Q: The target is ferrous iron transport protein A from Rhodococcus sp. D2-41.

Target sequence: MNLPRRRGGTGLAAAQVGVLVRLGAVEVDGTERLRLAEFGLRPGAVVTVLSHTAGGGRLVGFGANRIVLDRRTAGRLTVEGVA

Starting nanobody, numbered sequentially along the chain: EVQLVESGGGLVQPGGSLRLSCAASDYISNFELTGWYRQAPGKGREFVAAIFFGGGTSYADSVKGRFTISRDNSKNTVYLQMNSLRAEDTAVYYCAALDRGDSYKLYWGQGTQVTVSS

Backbone model:
């Protein structure tokens, strides 16, 4: 219900560093969606932004995996609050 | 597997202070992060503060400057020092921990009530 307000973007790109969120729809093309799913970035995953990178990217943590997503891609990963 | 137990809640006047504790049944140094969320009646659970594996911290804007998260690895405990408390801080406070060894295991405590009232 009371998700954090978006900050300068949409989806995961707007999540504050250290806030736990649950991934919703992954609104990227099918090839990229499959690649992200292979890493475990699929609807229902608990993820967090660990830091911002140069050029506006996000270092994203989910389980044992850490990957850098550019801002556009992070913005297409919809999120909801963990509850 | 992992249990989190919050304590330190209570009734306090505006402007007062409380320190919350979250004791973990496993080594807190093994978590990617440990943090505090709060839920006021009729609202969703909102982020308060987090402390990362490496010691970095993050705070919600509404508490920055008033709350301090810290940890003591020898006691497997994370703390939230809450100063300059306001009525809007009234909520059940939950400890959360994200396990590094289980790729998506999120643990929650059962919560401790904080009430700020004159």
């Amino acid at each position: 219900m009371n998700l954090p307000r978006r900050r300068g973007g949409t989806g995961l790109a707007a999540a504050q560093v250290g806030v736990l969120v649950r991934l919703g729809a992954v609104e990227v093309d099918g090839t990229e969606r499959l690649r992200l799913a292979e890493f475990g970035l699929r609807p229902g995953a608990v993820v967090t932004v660990l830091s911002h990178t140069a050029g506006g990217g996000r270092l994203v943590g989910f389980g044992a995996n850490r990957i850098v997503l550019d801002r556009r891609t992070a913005g297409r990963l919809t999120v909801e609050g963990v509850a | 597997e992992v249990q989190l137990v919050e304590s330190g809640g209570g009734l306090v006047q505006p402007g007062g202070s409380l320190r919350l504790s979250c004791a973990a049944s496993d080594y807190i140094s093994n978590f990617e992060l440990t943090g505090w969320y709060r839920q006021a009646p009729g609202k969703g659970r909102e982020f308060v503060a987090a402390i990362f594996f490496g010691g970095g911290t993050s705070y919600a804007d509404s508490v920055k400057g008033r709350f301090t998260i810290s940890r003591d690895n020898s006691k497997n405990t994370v703390y939230l020092q809450m100063n300059s408390l306001r009525a809007e801080d009234t909520a059940v406070y939950y400890c959360a921990a994200l396990d590094r060894g289980d790729s998506y295991k999120l643990y929650w405590g059962q919560g401790t009530q904080v009430t700020v009232s004159s």

A: Every structure and change in binding described here is a computed prediction rather than a measurement.

Q: Does Y104N, in the nanobody's CDR3, sacrifice binding strength?

A: Yes, predicted strength drops. Tyrosine only grazes target G63, and asparagine brushes target V46, F62 and G63. Binder R100 gains a backbone hydrogen bond with target A64, so the contacts do not explain the loss. Y104 stays.

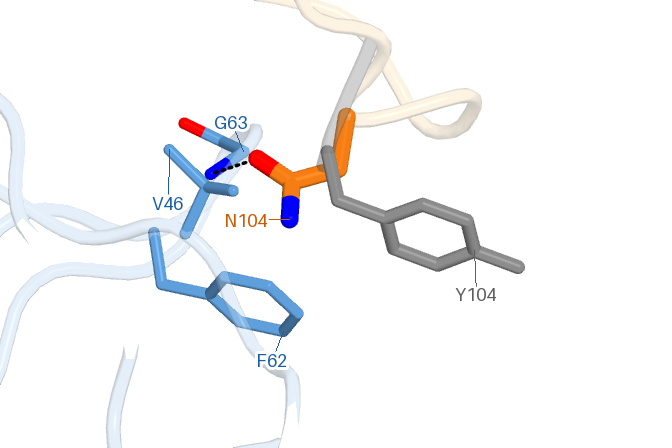
Y104N near target V46, F62 and G63, with the old side chain gray, the new one orange and target residues blue. Dashes in these pictures mark polar contacts in a single prediction; a bond that most other predictions lack is treated as absent in the text.

Q: Is the CDR3 mutant L98S an improvement or a regression?

A: A predicted improvement. Leucine packs against target L20, whereas serine only skims target L20 and V46, and the nanobody shifts. Binder F47 and A50 settle onto target G18, and binder S58 onto target V17. Binder E32 and L106 lose packing against target L50 and L20, respectively, and S58 loses its hydrogen bond to target Q16. The smaller side chain may allow a better overall seating. L98S joins the parent sequence.

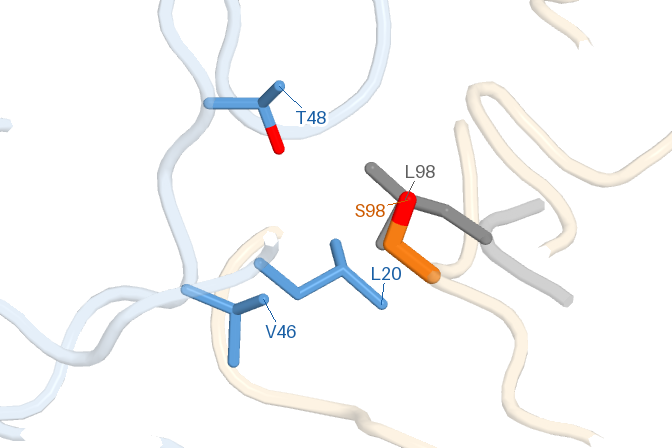
L98S with target L20, V46 and T48.

Q: Does K105G, also in CDR3, improve, impair or maintain binding?

A: It likely maintains predicted binding. Lysine and glycine both make only marginal contact with target V46, suggesting that the long, charged side chain contributes little. The parent sequence keeps K105.

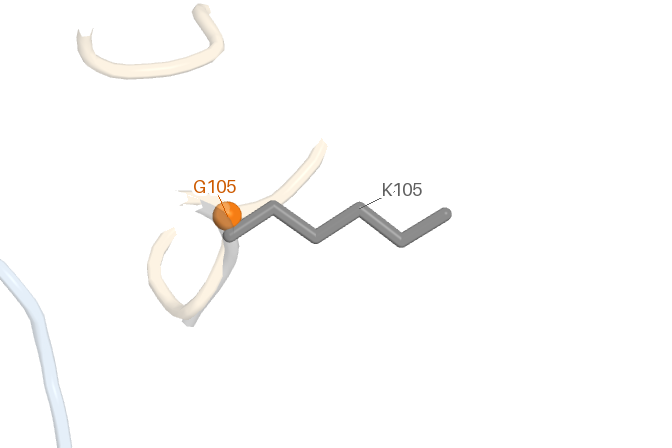
K105G, with no target residue close enough to draw.

Q: Could E32K, in CDR1, boost affinity?

A: No, predicted affinity falls sharply. Glutamate forms a salt bridge with target R66, while lysine only brushes the target from G61 to R66. Binder W108 also loses its packing on target A83. Trading an attraction for a positive charge beside arginine probably accounts for the drop, and E32 stays.

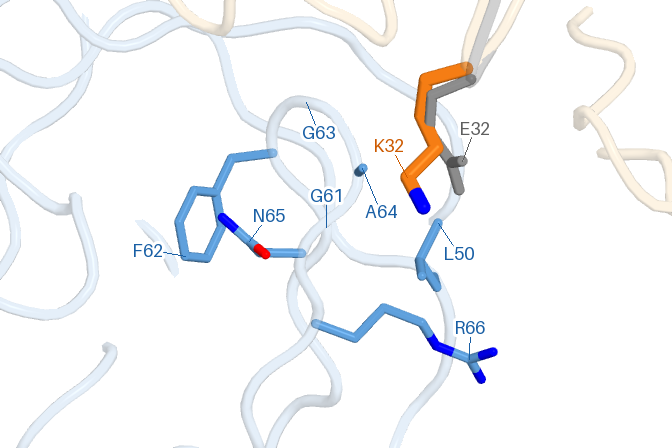
E32K with target L50 and G61 through R66.

Q: Would the CDR2 mutant S58L bind less well than the parent sequence?

A: Yes, it is predicted to bind far less well. Serine rests against target V17 and hydrogen-bonds to its backbone. The mutant has no reliable modelled placement, so its contacts are unknown, but leucine lacks the hydroxyl and may be too bulky for so close an approach. S58 stays.

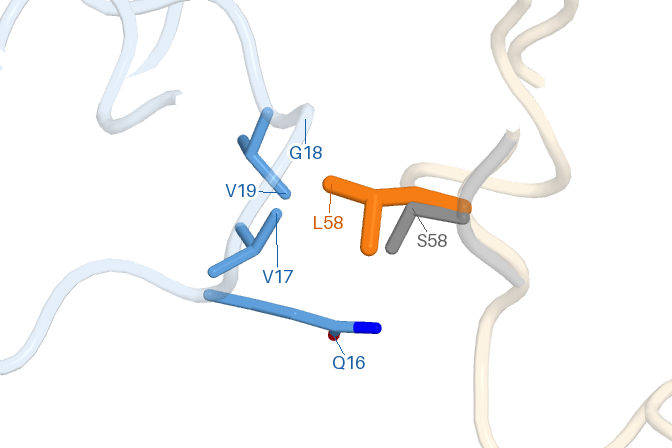
S58L laid onto the parent's pose, with target Q16, V17, G18 and V19.

Q: Does E32Y cost binding strength?

A: Yes, the predicted cost is large. Tyrosine packs against target G63 and A64 and hydrogen-bonds to the backbone of target N65, but the salt bridge to R66 disappears, as does binder R100's packing on A64. Both a neutral and a positive replacement fare badly, which points to the negative charge as what matters. E32 is retained.

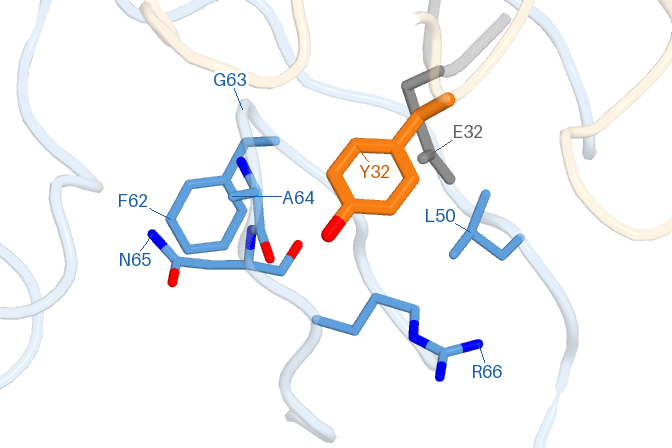
E32Y with target L50 and F62 through R66.

Q: Is F52V, in CDR2, a step forward or back?

A: A large step back in predicted binding. Phenylalanine lies against target V17 and G18, while the valine mutant cannot be placed with confidence. Short, branched valine may lack the reach to cover that patch. F52 stays.

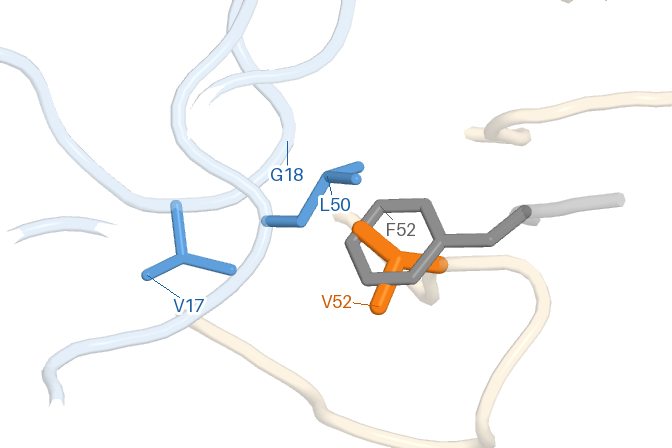
F52V with target V17, G18 and L50.

Q: What is the estimate for D99N, in CDR3?

A: It likely impairs binding, and by a wide predicted margin. Aspartate and asparagine each just graze target G63, so the contacts offer no explanation. D99 stays.

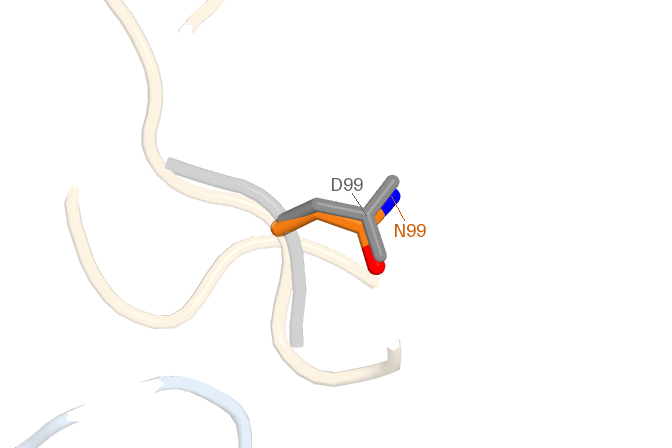
D99N, with no target residue near enough to show.

Q: Could Y104W strengthen binding?

A: No, binding is predicted to weaken greatly. In the current parent sequence, Y104 packs against target G44 and A45, and its backbone hydrogen-bonds to target R22. The tryptophan mutant has no dependable pose, and its larger rings may not fit. Asparagine also did worse, though before the pose shifted, so tyrosine may offer the best size and shape. It is kept.

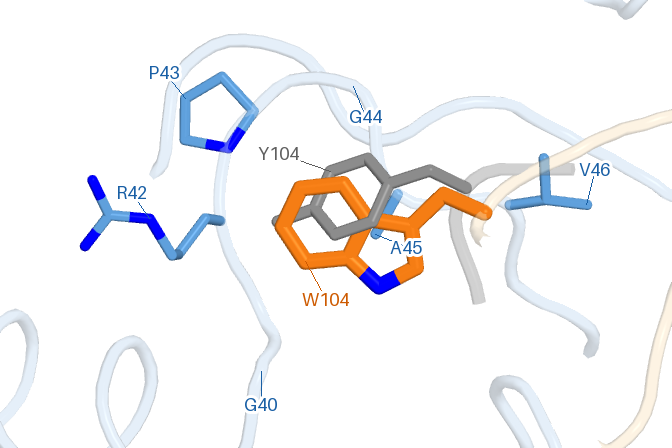
Y104W laid onto the parent's pose, with target G40 and R42 through V46.

Q: Would the CDR3 mutant S103P bind less well?

A: No, it is predicted to bind better. Both residues pack against target F62 and form a backbone-to-backbone hydrogen bond with target V46, and binder Y104 gains a hydrogen bond to the backbone of target G40. A less polar side chain may suit the aromatic F62 better than serine does. S103P is carried forward.

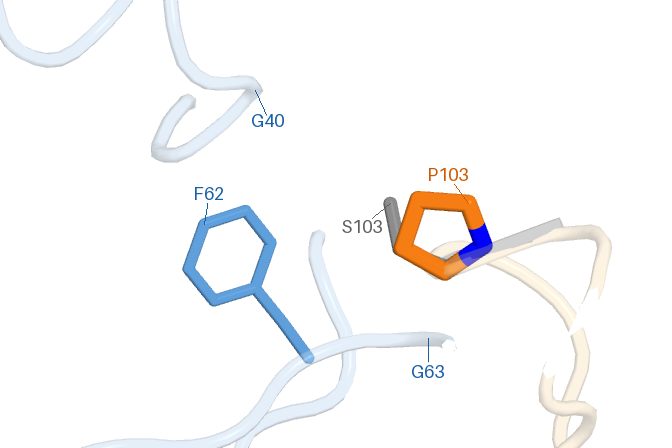
S103P with target G40, F62 and G63.

Q: Does L33T, in CDR1, give up binding strength?

A: No, predicted strength improves. Leucine packs against target G18, L20 and T48. Threonine lets go of G18, keeps the other two and adds a hydrogen bond to T48. Packing on target G63 also passes from binder E32 to R100. Threonine's methyl and hydroxyl plausibly match this partly nonpolar, partly polar spot. L33T enters the parent sequence.

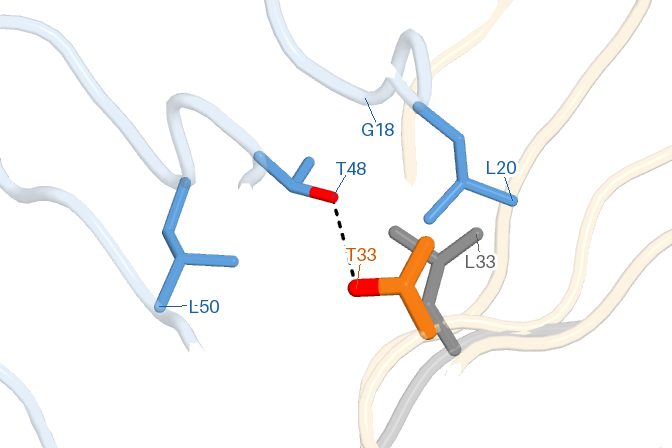
L33T with target G18, L20, T48 and L50.

Q: Is P103M an improvement or a regression?

A: Neither; predicted binding is on par. Methionine preserves the backbone bond to target V46 and the packing on target F62, and also reaches target G40. A flexible side chain does as well, so proline's rigidity seems unnecessary. P103 stays.

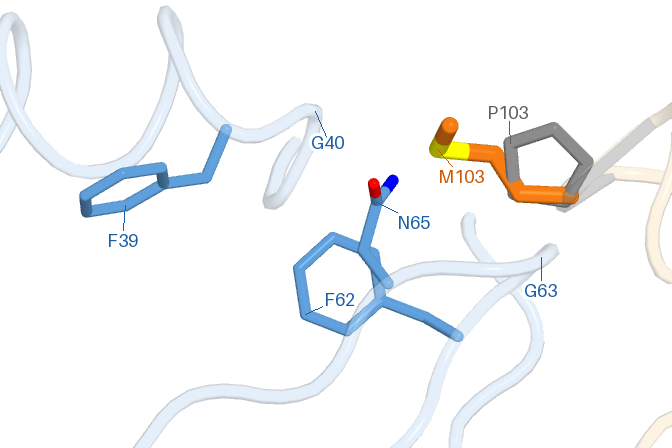
P103M with target F39, G40, F62, G63 and N65.

Q: Does Y59L, in CDR2, help, hurt or maintain binding?

A: Binding is expected to hold. Tyrosine only brushes target Q16, and leucine has no consistent target contact, so there appears to be little to lose. Y59 stays.

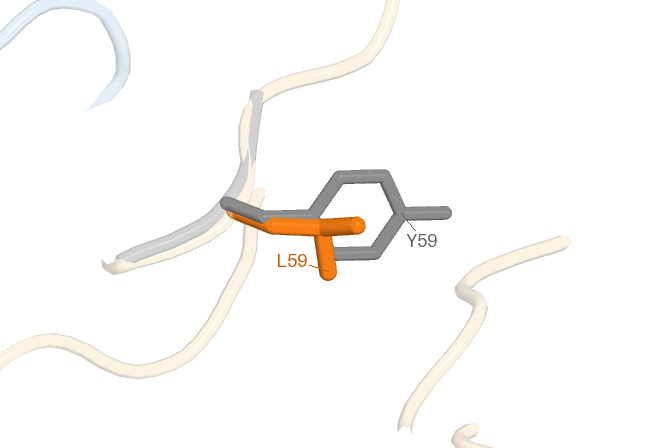
Y59L, with no target residue close enough to draw.

Q: Could D99S raise affinity?

A: No, predicted affinity stays level. Serine grazes target G63 just as aspartate does. Since serine is uncharged too, loss of charge alone cannot explain asparagine's poor showing. The parent sequence keeps D99.

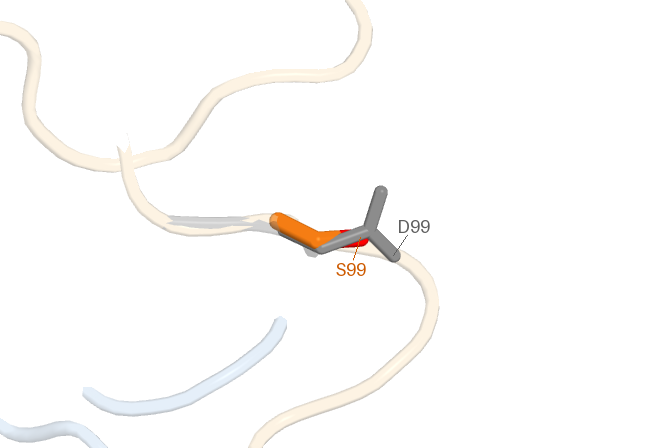
D99S, with no target residue near enough to show.

Q: Would P103Y bind less well than the parent sequence?

A: No, about as well in the prediction. Tyrosine keeps the backbone bond to target V46 and the contact with target F62, adding packing on target G40 and G63. The position seems to accept quite different shapes with a nonpolar surface, without rewarding extra bulk. P103 remains.

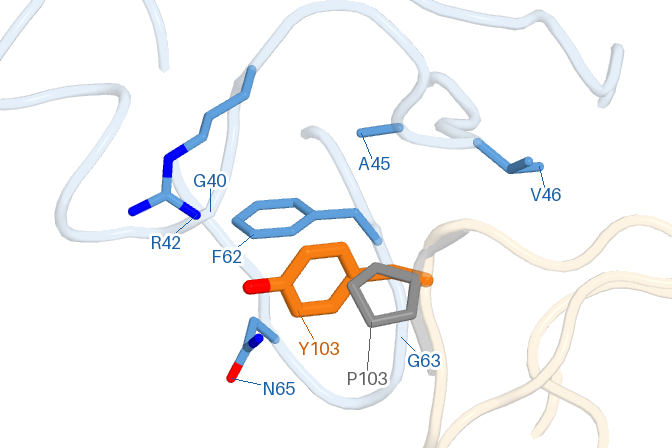
P103Y with target G40, R42, A45, V46, F62, G63 and N65.

Q: Does A96V, at the base of CDR3, sacrifice strength?

A: No, predicted strength is preserved. Alanine hardly reaches target L20, whereas valine packs against it. Binder F52 and W108 also gain packing on target V17 and A83, respectively. These added contacts bring no clear benefit, and A96 stays.

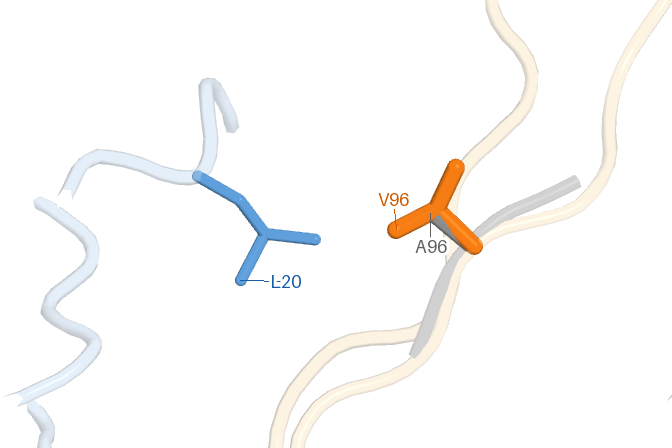
A96V with target L20.

Q: Is F52M better or worse than the parent sequence?

A: Neither; it is predicted to bind comparably. Phenylalanine now packs against target G18 and L50, and methionine covers both plus target V17. Binder Y37 gains packing on target L20 and binder Y59 a backbone hydrogen bond to target Q16, while binder R100 comes near the like-charged target R66. Set beside valine, this suggests that hydrophobic reach matters more than an aromatic ring. F52 is kept.

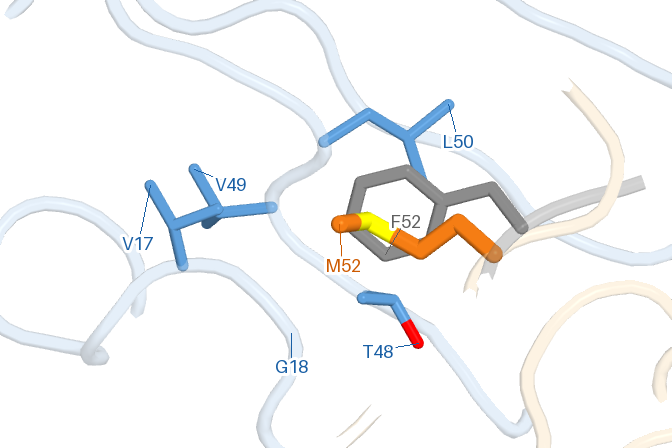
F52M with target V17, G18, T48, V49 and L50.

Q: Which design is best overall?

A: The one carrying L33T, L98S and S103P. It is predicted to bind far better than the starting nanobody, with a confidently modelled interface.

Final sequence: EVQLVESGGGLVQPGGSLRLSCAASDYISNFETTGWYRQAPGKGREFVAAIFFGGGTSYADSVKGRFTISRDNSKNTVYLQMNSLRAEDTAVYYCAASDRGDPYKLYWGQGTQVTVSS

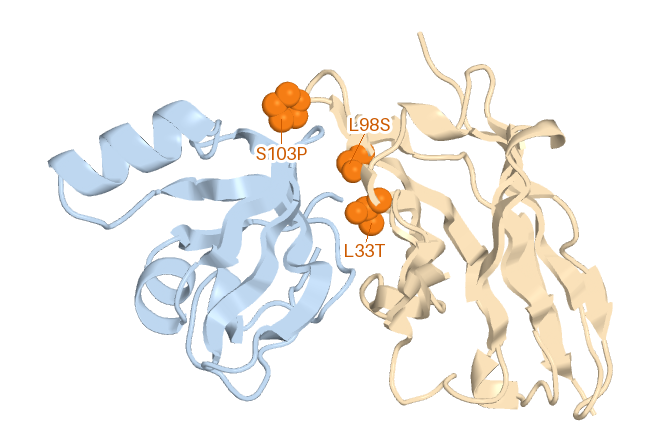
The final complex, with the target pale blue, the binder pale orange and the side chains that differ from the start as orange spheres.

Q: What does this target want from a binder?

A: The predictions favor an acidic residue at binder position 32, facing target R66. Along target V17 to L20, they favor a small hydrogen-bonding serine at binder 58 and a long hydrophobic side chain, phenylalanine or methionine, at 52. Beside target L20, threonine is preferred to leucine at binder 33, where it bonds to target T48, and serine is preferred to leucine at 98.

In CDR3, they favor tyrosine at 104, against target G44 and A45. Proline, methionine or tyrosine all serve at 103, lying on target F62 while the backbone pairs with target V46. Binder Y37, F47, R100, L106 and W108 also form part of the modelled interface, but their importance is untested.

The substitutions to avoid are lysine or tyrosine at binder 32, valine at 52, leucine at 58, and asparagine or tryptophan at 104, along with asparagine at 99, for reasons that remain unclear. Extra packing alone, as at binder 96 and 103, brings no predicted gain.